# Fitting a helical minibinder to an SRPBCC protein

An exposed tryptophan, some valines and prolines, and a border rich in charged side chains: this site on an SRPBCC domain-containing protein from Actinomycetes poses a mixed chemical problem. A binder has to cover the greasy surface while compensating nearby polar groups for any water it displaces.

The target sequence: MTIVHDDHPTPDGPTPASTRHVTRVAAPTERVFWAFVNLDLVKPKDHNLLEVPIEETVVEPRPGGAILDRGTDGSTCHWGTVETFEPPHRFAFRWHIGPDWQVSADPGRSSLVDVRFEPEGDGTLVTLTHLELDRHGEDWEDLRRSVDTDNGWPLYLARLEAAATADGDA

The starting minibinder, 81 residues long: RSIVEELAADTLKNIDRYSPAKLAQMRAFVAIATEVALAERPSPKREELLAALRSLLERFDRVSPEDIRAQFREAREEYLQ

In silico complex, binder last:
Amino acid sequence: MTIVHDDHPTPDGPTPASTRHVTRVAAPTERVFWAFVNLDLVKPKDHNLLEVPIEETVVEPRPGGAILDRGTDGSTCHWGTVETFEPPHRFAFRWHIGPDWQVSADPGRSSLVDVRFEPEGDGTLVTLTHLELDRHGEDWEDLRRSVDTDNGWPLYLARLEAAATADGDA
Amino acid sequence: RSIVEELAADTLKNIDRYSPAKLAQMRAFVAIATEVALAERPSPKREELLAALRSLLERFDRVSPEDIRAQFREAREEYLQ
């Protein structure tokens, strides 16, 4: 990763190996942070590399901790690894799923998802930056394109908003 | 209701459905949220609650993963009902 983020990539510069999504969630920052890191609430169940339905997504909340899906038959998919866990403001993790939608065994073939949570009035500004996408190698642009669709990070952030603002919010 | 109380309540509400690995995640979430809350300036009510939750979390360090669900059921009756 060497991309200096402005608000947007420009058509005149190099294609950045990153993408950035910003949303505001109408909830206190601690609630938004803990809703995001509880990835069962945020990751759609049909985003699934297992041969069976996903029963749960588990996060070990420490640097080096695993992020994995567990299937209804007990099988697992280790698709992420925690890099930074700093409640309530920052959660960053390595993303191991390549453009071929397989998990790479090579830890160098991974990108970084960096999520920041900042108070904004009575709500929270969430900034998700997916960096180092070129570390996946060939066709990394296809991965960036995929996570930018309405079924990618925007869906995660919509689900976050739903989870963080559900009934029972104080 | 503090985020510590919300995480604990969510865990107890789902205690029969969560796998041992998910319960371990939720235990860690409660422990970490408790440490963050202890870094804030104390108040009598907050400190009392956090001390009770800290004592509960220390019990998890001394039990097998298969006992985690039983301990959350006991804690629900003791701390969150």
């Amino acid at each position: 990763m060497t991309i200096v983020h402005d608000d947007h990539p420009t058509p005149d510069g190099p294609t950045p190996a990153s993408t950035r999504h910003v949303t505001r969630v109408a909830a206190p920052t601690e609630r938004v942070f803990w809703a995001f890191v509880n990835l069962d609430l945020v990751k759609p169940k049909d985003h699934n590399l297992l041969e069976v339905p996903i029963e749960e997504t588990v996060v070990e909340p420490r640097p080096g901790g695993a992020i994995l899906d567990r299937g209804t038959d007990g099988s697992t998919c280790h698709w992420g690894t925690v890099e930074t866990f700093e409640p309530p403001h920052r959660f960053a993790f390595r993303w191991h799923i390549g453009p071929d939608w397989q998990v790479s065994a090579d830890p160098g073939r991974s990108s970084l998802v960096d999520v920041r949570f900042e108070p904004e009035g009575d709500g929270t500004l969430v900034t998700l930056t997916h960096l180092e996408l070129d570390r996946h190698g060939e066709d990394w642009e296809d991965l960036r394109r995929s996570v930018d669709t309405d079924n990618g990070w925007p869906l995660y952030l919509a689900r976050l908003e739903a989870a963080a603002t559900a009934d029972g919010d104080a | 209701r503090s985020i510590v109380e919300e995480l604990a309540a969510d865990t107890l509400k789902n205690i029969d459905r969560y796998s041992p690995a998910k319960l371990a995640q939720m235990r860690a979430f409660v422990a970490i949220a408790t440490e963050v809350a202890l870094a804030e300036r104390p108040s009598p009510k907050r400190e009392e609650l956090l001390a009770a939750l800290r004592s509960l979390l220390e019990r998890f360090d001394r039990v097998s993963p298969e006992d985690i669900r039983a301990q959350f059921r006991e804690a629900r009756e003791e701390y969150l009902q």

All structures and outcomes here are computed predictions, unverified by experiment.

At the start, the binder's Ile3 and Leu7 on helix 1 join Phe29, Ile32 and Ala33 on helix 2 around the target's Trp34. Binder Ser19, Lys22 and Gln25 form polar contacts along a target strand, from Glu56 to Val59. Each trial mutates the best design so far, called the reference, and is compared with it.

## 1. S19D and K22R

First up are S19D and K22R. The predicted call: much weaker binding.

In the reference, the binder's loop residue Ser19 hydrogen-bonds to target Glu56. Binder Lys22 forms a salt bridge with target Asp40 and hydrogen-bonds to Asn38 and the Thr57 backbone. The variant has no reliable pose. Aspartate may repel Glu56, and arginine's broad tip may fit poorly where lysine sits.

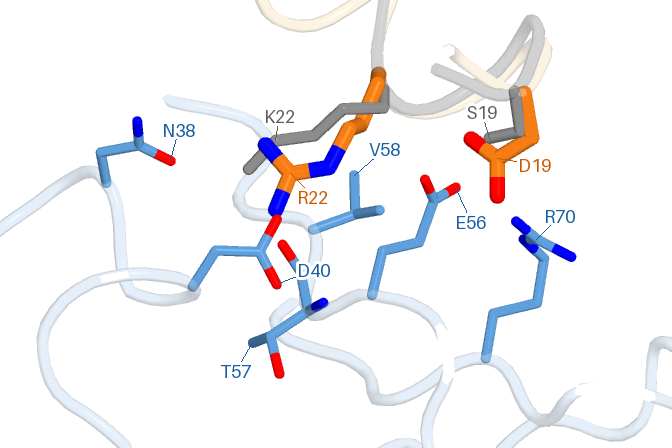
S19D and K22R laid onto the reference pose, with old side chains gray, new ones orange, and target residues including Asn38, Asp40 and Glu56 blue. The close-ups each come from a single predicted structure, whose polar contacts are dashed; a bond that most other predictions lack is treated as absent in the text.

## 2. L7K and F29L

For the L7K and F29L variant, predicted affinity declines sharply.

Both original side chains rest against target Trp34, and binder Phe29 also reaches the target's Val37, Asn38 and Pro61. The model cannot place the variant with confidence. Adding a charge while removing an aromatic ring plausibly disrupts this hydrophobic cluster.

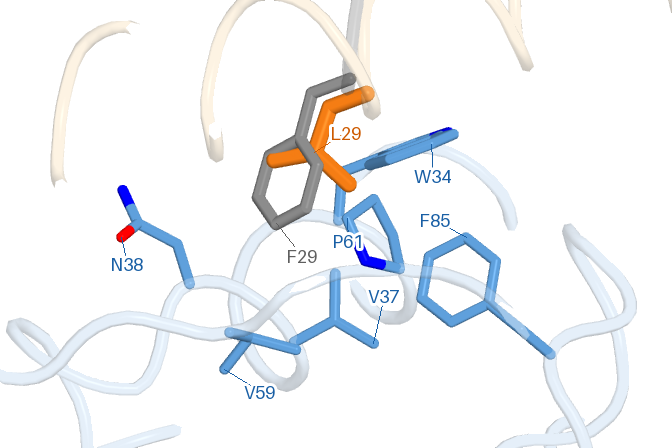
F29L overlaid on the reference pose, near target Trp34, Val37 and Pro61.

## 3. A28Q and R46E

If A28Q and R46E are tested together, the model expects them to come out ahead of the reference.

Binder Ala28 touches target Pro61. Glutamine keeps that contact and reaches farther, hydrogen-bonding to target Arg62. Binder position 46, on helix 3, has no lasting target contact before or after. The new bond is the likelier explanation, though neither mutation is tested alone. Both are carried forward.

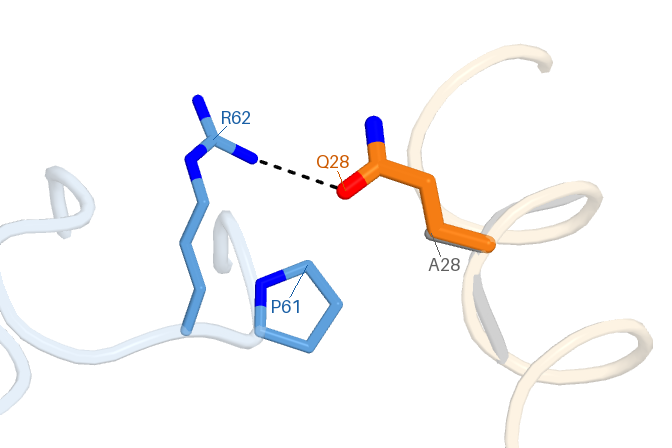
A28Q beside target Pro61 and Arg62.

## 4. F29W and V36R

Modelled binding by the F29W and V36R variant trails the reference by a wide margin.

Binder Trp29 touches the same target residues as phenylalanine. Farther along helix 2, Arg36 keeps valine's contact with target Pro87, hydrogen-bonds to its backbone, touches Pro88 and forms a salt bridge with target Glu30. These contacts look favorable and do not explain the loss. Perhaps the larger ring strains the fit.

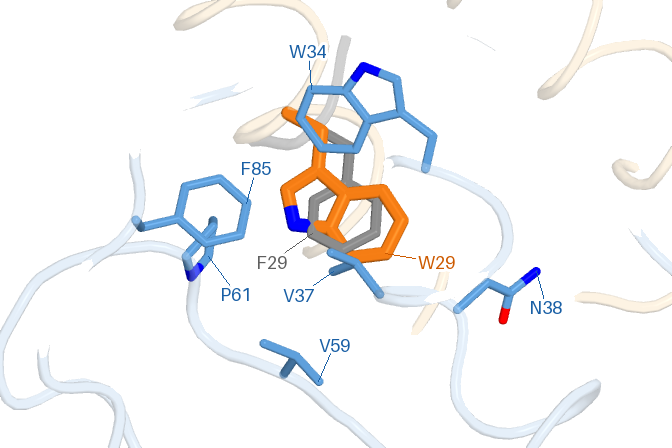
F29W among target Trp34, Val37, Asn38 and Pro61.

## 5. E6Q and K22E

Once E6Q and K22E are in the sequence, affinity is expected to be far lower.

Each mutation removes a salt bridge partner: binder Glu6 pairs with target Arg31, and binder Lys22 with target Asp40. No dependable pose emerges. Glutamate at position 22 would face the target's Asp40 and Glu56, so repulsion is a reasonable suspect.

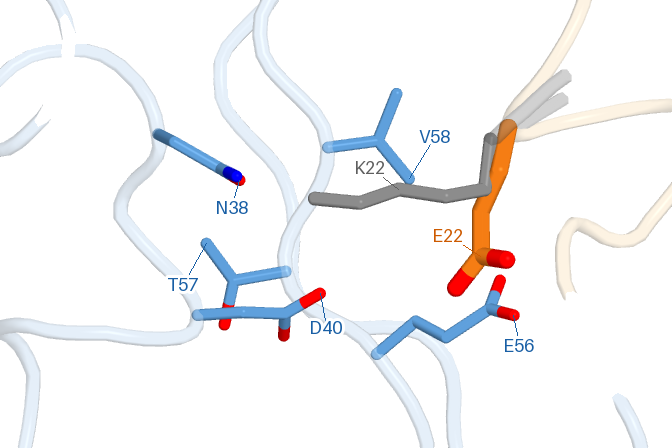
K22E laid onto the reference pose, with target Asn38, Asp40 and Glu56.

## 6. E6D and F29Y

Next come E6D and F29Y. The predicted call: binding stays about the same.

Binder Asp6, though shorter, keeps the salt bridge to target Arg31. Binder Tyr29 still lies against the target's Trp34, Val37 and Pro61, trading the Asn38 contact for Phe85 and a hydrogen bond to the Val37 backbone. Keeping the charge and the six-membered ring appears to preserve the interface, but neither mutation is adopted.

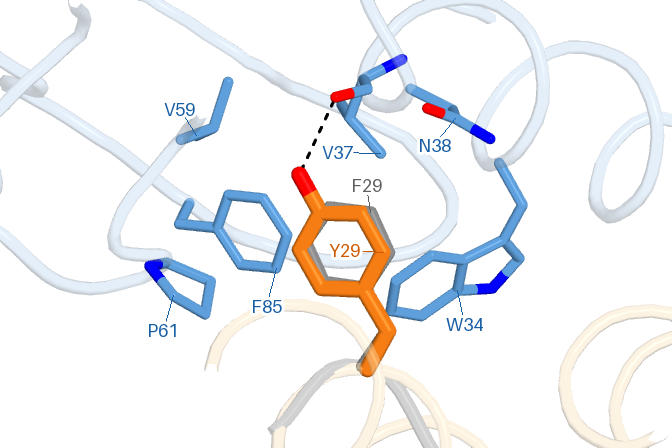
F29Y with target Trp34, Val37, Pro61 and Phe85.

## 7. F29H and E40Y

For the F29H and E40Y variant, computed affinity falls steeply.

Binder Glu40 sits near the like-charged target Glu30, so removing its charge might seem helpful. Histidine, however, is smaller and more polar than binder Phe29 and may cover the hydrophobic patch poorly. With the variant's placement uncertain, this remains an inference.

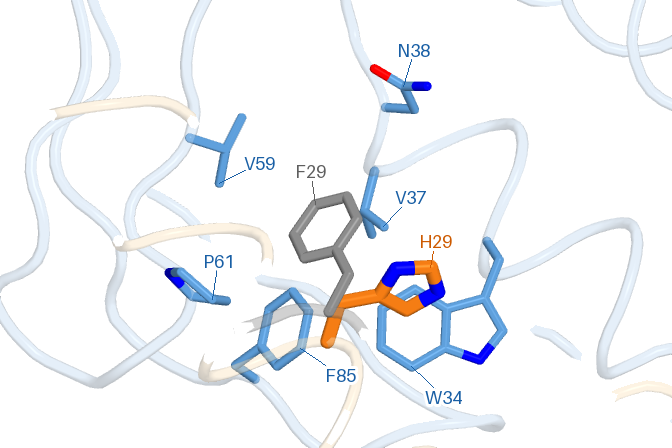
F29H superimposed on the reference pose, near target Trp34, Val37 and Pro61.

## 8. L7I and Y18T

Put to the test, L7I with Y18T is predicted to finish far behind the reference.

Binder Leu7 leans on target Trp34, while Tyr18, in the binder's loop, only grazes target Glu56. The variant finds no convincing pose. Isoleucine branches closer to the backbone and may meet the tryptophan less well, or the lost tyrosine may have supported the loop.

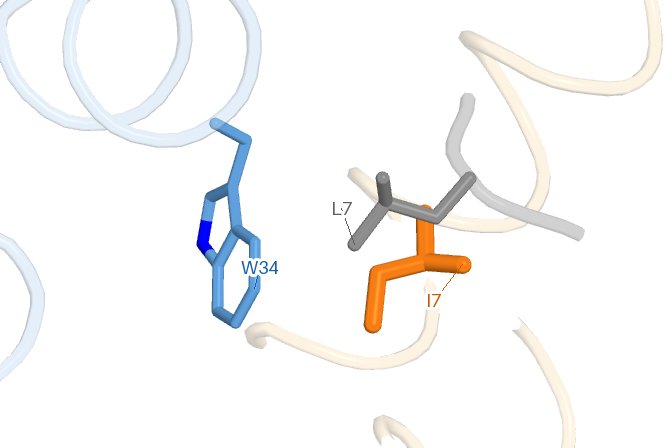
L7I next to target Trp34.

## 9. I3M and Q28F

Predicted binding by the I3M and Q28F variant falls far short of the reference.

Binder Met3 keeps isoleucine's contacts with target Glu30 and Trp34 and adds Arg31. Binder Phe28 still touches target Pro61 but loses the hydrogen bond to Arg62. That fits a useful role for glutamine's polar tip, although methionine could also contribute to the drop.

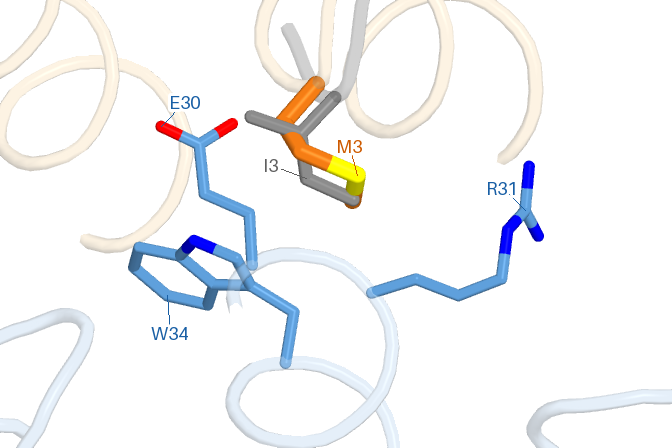
I3M with target Glu30, Arg31 and Trp34.

## 10. Y18H and F29L

With Y18H and F29L in place, expected affinity is much lower.

Binder Tyr18 hardly meets target Glu56, whereas binder Phe29 lies at the center of the hydrophobic patch. The model gives no trustworthy arrangement. The mutation shared with trial 2 casts suspicion on leucine, without clearing histidine.

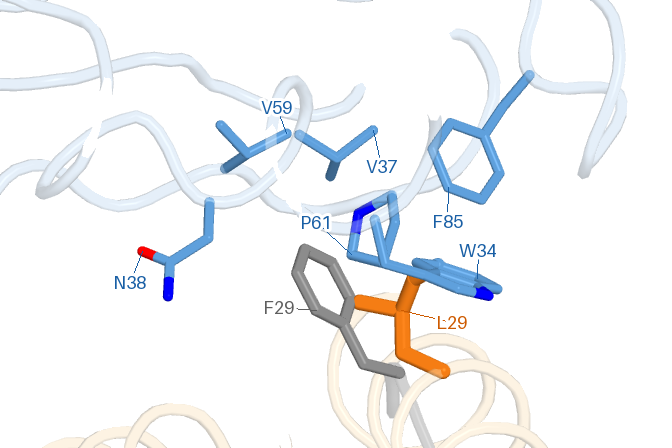
F29L amid target Trp34, Val37, Asn38 and Pro61.

## 11. Q28R and E40H

This trial looks at Q28R and E40H. The predicted call: greatly reduced binding.

Binder Gln28 hydrogen-bonds to target Arg62, and arginine there would bring positive charges together. That could outweigh any relief from removing binder Glu40 near target Glu30, but the pose is too uncertain to tell.

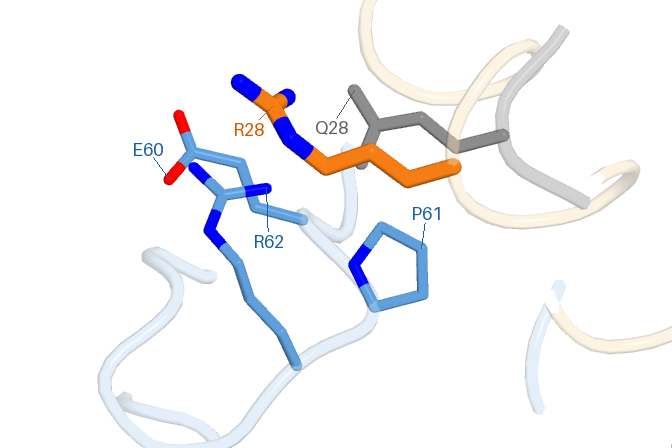
Q28R laid onto the reference pose, beside target Glu60, Pro61 and Arg62.

## 12. E6Q and F29L

For the E6Q and F29L variant, modelled affinity drops heavily.

Here the lost contacts can be traced. Binder Gln6 only brushes target Arg31, with the salt bridge gone. Binder Leu29 retains target Trp34 and Pro61 but no longer reaches Val37 or Asn38. Lost charge pairing and thinner packing may both matter.

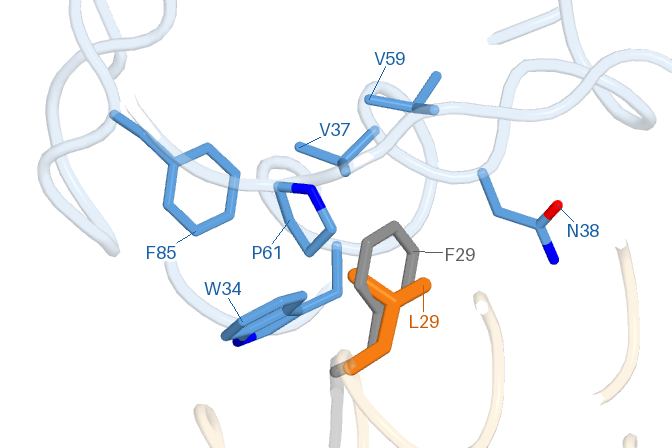
F29L facing target Trp34, Val37, Asn38 and Pro61.

## 13. K22A and V36P

If K22A and V36P are tested, the prediction puts them far below the reference.

Alanine cannot make binder Lys22's polar bonds to target Asn38, Asp40 and Thr57. Proline replaces binder Val36, which touches target Pro87, and may distort helix 2 because it lacks a backbone amide hydrogen. Either could explain why no clear binding mode appears.

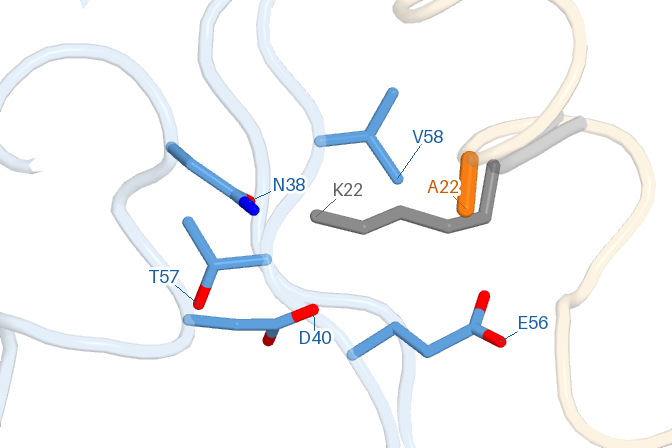
K22A overlaid on the reference pose, with target Asn38, Asp40 and Thr57.

## 14. Q25D and F29L

Computed binding by the Q25D and F29L variant lags far behind the reference.

Binder Gln25 hydrogen-bonds to the backbone of target Val59, which the shorter, charged aspartate may be unable to do. The variant cannot be placed reliably. Since it also loses the binder's Phe29 ring against target Trp34, the cost of aspartate itself is unclear.

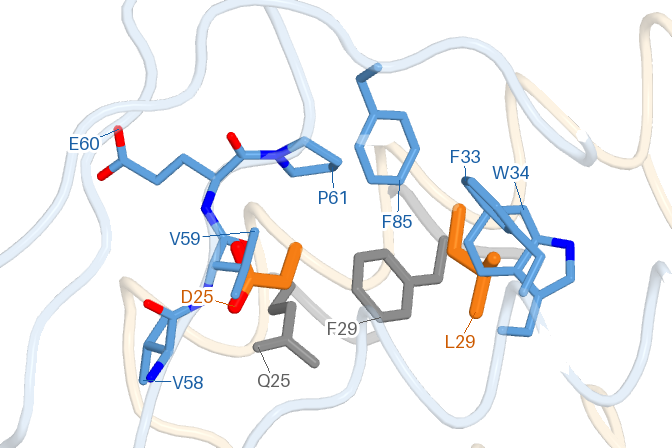
Q25D and F29L laid onto the reference pose, near target Trp34, Val59 and Pro61.

## 15. D10I and K22R

Once D10I and K22R are introduced, predicted affinity is far lower.

Binder Asp10, on helix 1, only skims target Asn38, while binder Lys22 bonds to the target's Asn38, Asp40 and Thr57. As in trial 1, an arginine variant has no secure pose. Lysine's shape may matter as well as its charge, though K22R is isolated in neither trial.

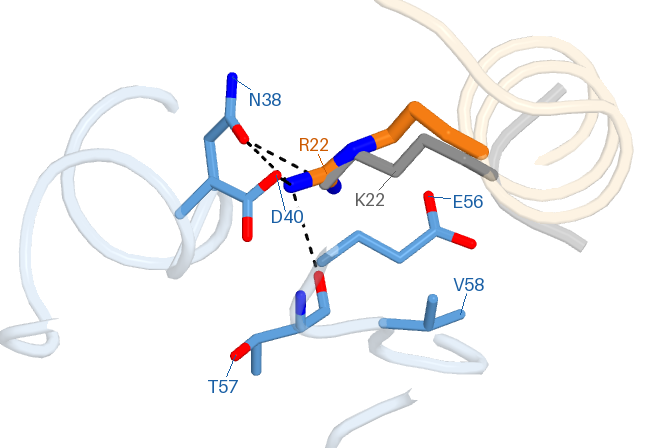
K22R among target Asn38, Asp40, Glu56 and Thr57.

## 16. V36R and A51E

Now consider V36R and A51E. The predicted call: stronger binding.

Binder Val36 simply rests on target Pro87. Arginine preserves that contact, hydrogen-bonds to the proline's backbone and forms a salt bridge with target Glu30. Binder position 51, on helix 3, makes no persistent target contact either way, so arginine is the more probable contributor. This also points toward Trp29 as the binder's problem in trial 4. Both V36R and A51E join the reference.

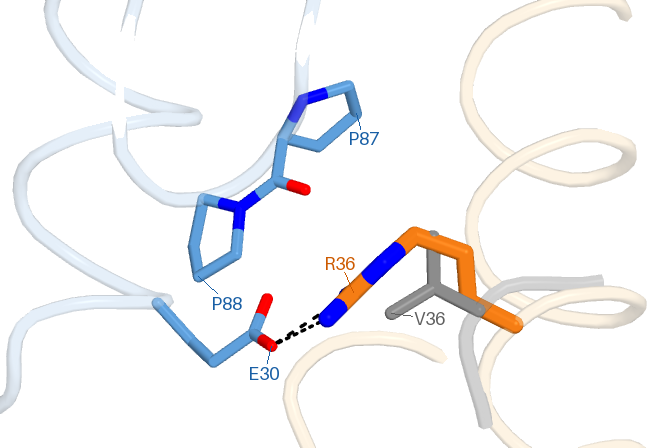
V36R with target Glu30, Pro87 and Pro88.

## 17. Y18K and F29Y

For the Y18K and F29Y variant, predicted affinity declines.

Binder Lys18 only grazes target Glu56, as tyrosine does, and adds a faint contact with Asp40. Binder Tyr29 again bonds to the target's Val37 backbone, but binder Gln25 loses its hydrogen bond to target Asn38. Because F29Y is tolerated in trial 6, the cost may come from Y18K or from tyrosine's different context.

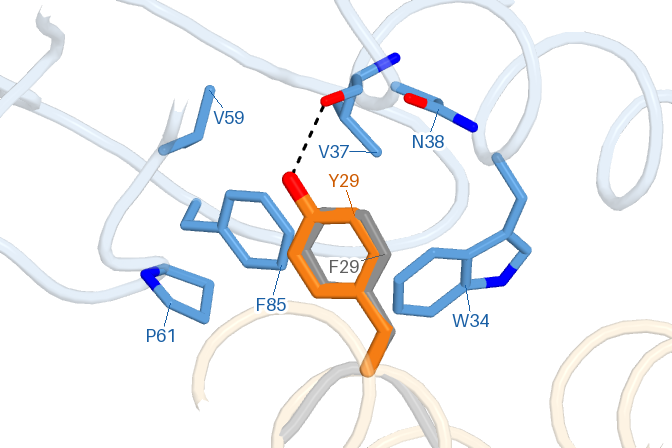
F29Y beside target Trp34, Val37, Asn38 and Phe85.

## 18. D10Y and A52K

If tested, D10Y with A52K is expected to come out behind the reference.

Binder Asp10 has no steady partner in this reference, and tyrosine gains a contact with target Leu41. Binder position 52, on helix 3, makes no stable target contact in either form. The contacts leave this decline unexplained.

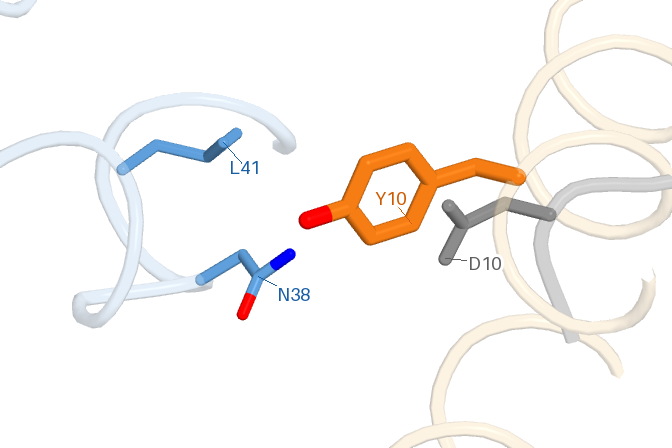
D10Y near target Asn38 and Leu41.

## What this target wants

The best design comes from trial 16. It carries A28Q, V36R, R46E and A51E, and is predicted to bind far better than the start, with a confidently modelled interface.

Its sequence: RSIVEELAADTLKNIDRYSPAKLAQMRQFVAIATERALAERPSPKEEELLEALRSLLERFDRVSPEDIRAQFREAREEYLQ

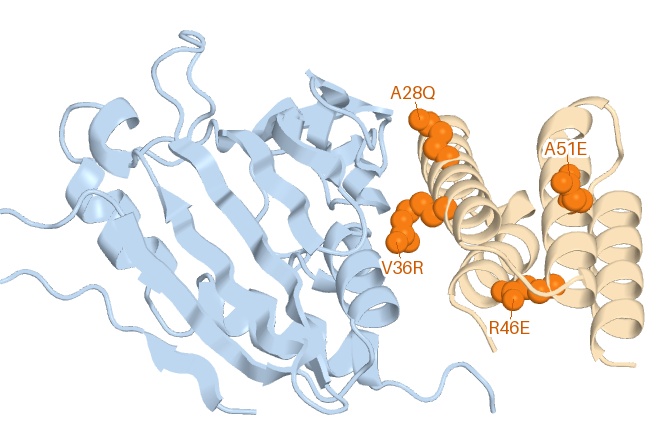
The whole final complex, with the target pale blue, the binder pale orange and side chains that differ from the start as orange spheres.

Mutations come in pairs throughout, so preferences at single positions are inferences. The predictions favor a hydrophobic cluster around target Trp34, built from binder Ile3, Leu7, Phe29, Ile32 and Ala33. Position 29 appears to need a six-membered aromatic ring: phenylalanine suits it and tyrosine can be tolerated, while every variant with leucine, histidine or tryptophan fares far worse.

Around that cluster, they favor polar side chains matched in charge and reach. On the binder, that means an acid at 6 for target Arg31, serine at 19 for Glu56, lysine at 22 for Asp40 and its neighbors, glutamine at 25 for the Val59 backbone, glutamine at 28 for Arg62, and arginine at 36 for Glu30 and the Pro87 backbone.

The predictions argue against replacing binder Lys22 or Leu7, even with close relatives, against introducing like charges across the interface, and against proline in helix 2. Extra bulk that merely adds a contact is no guarantee of better predicted binding.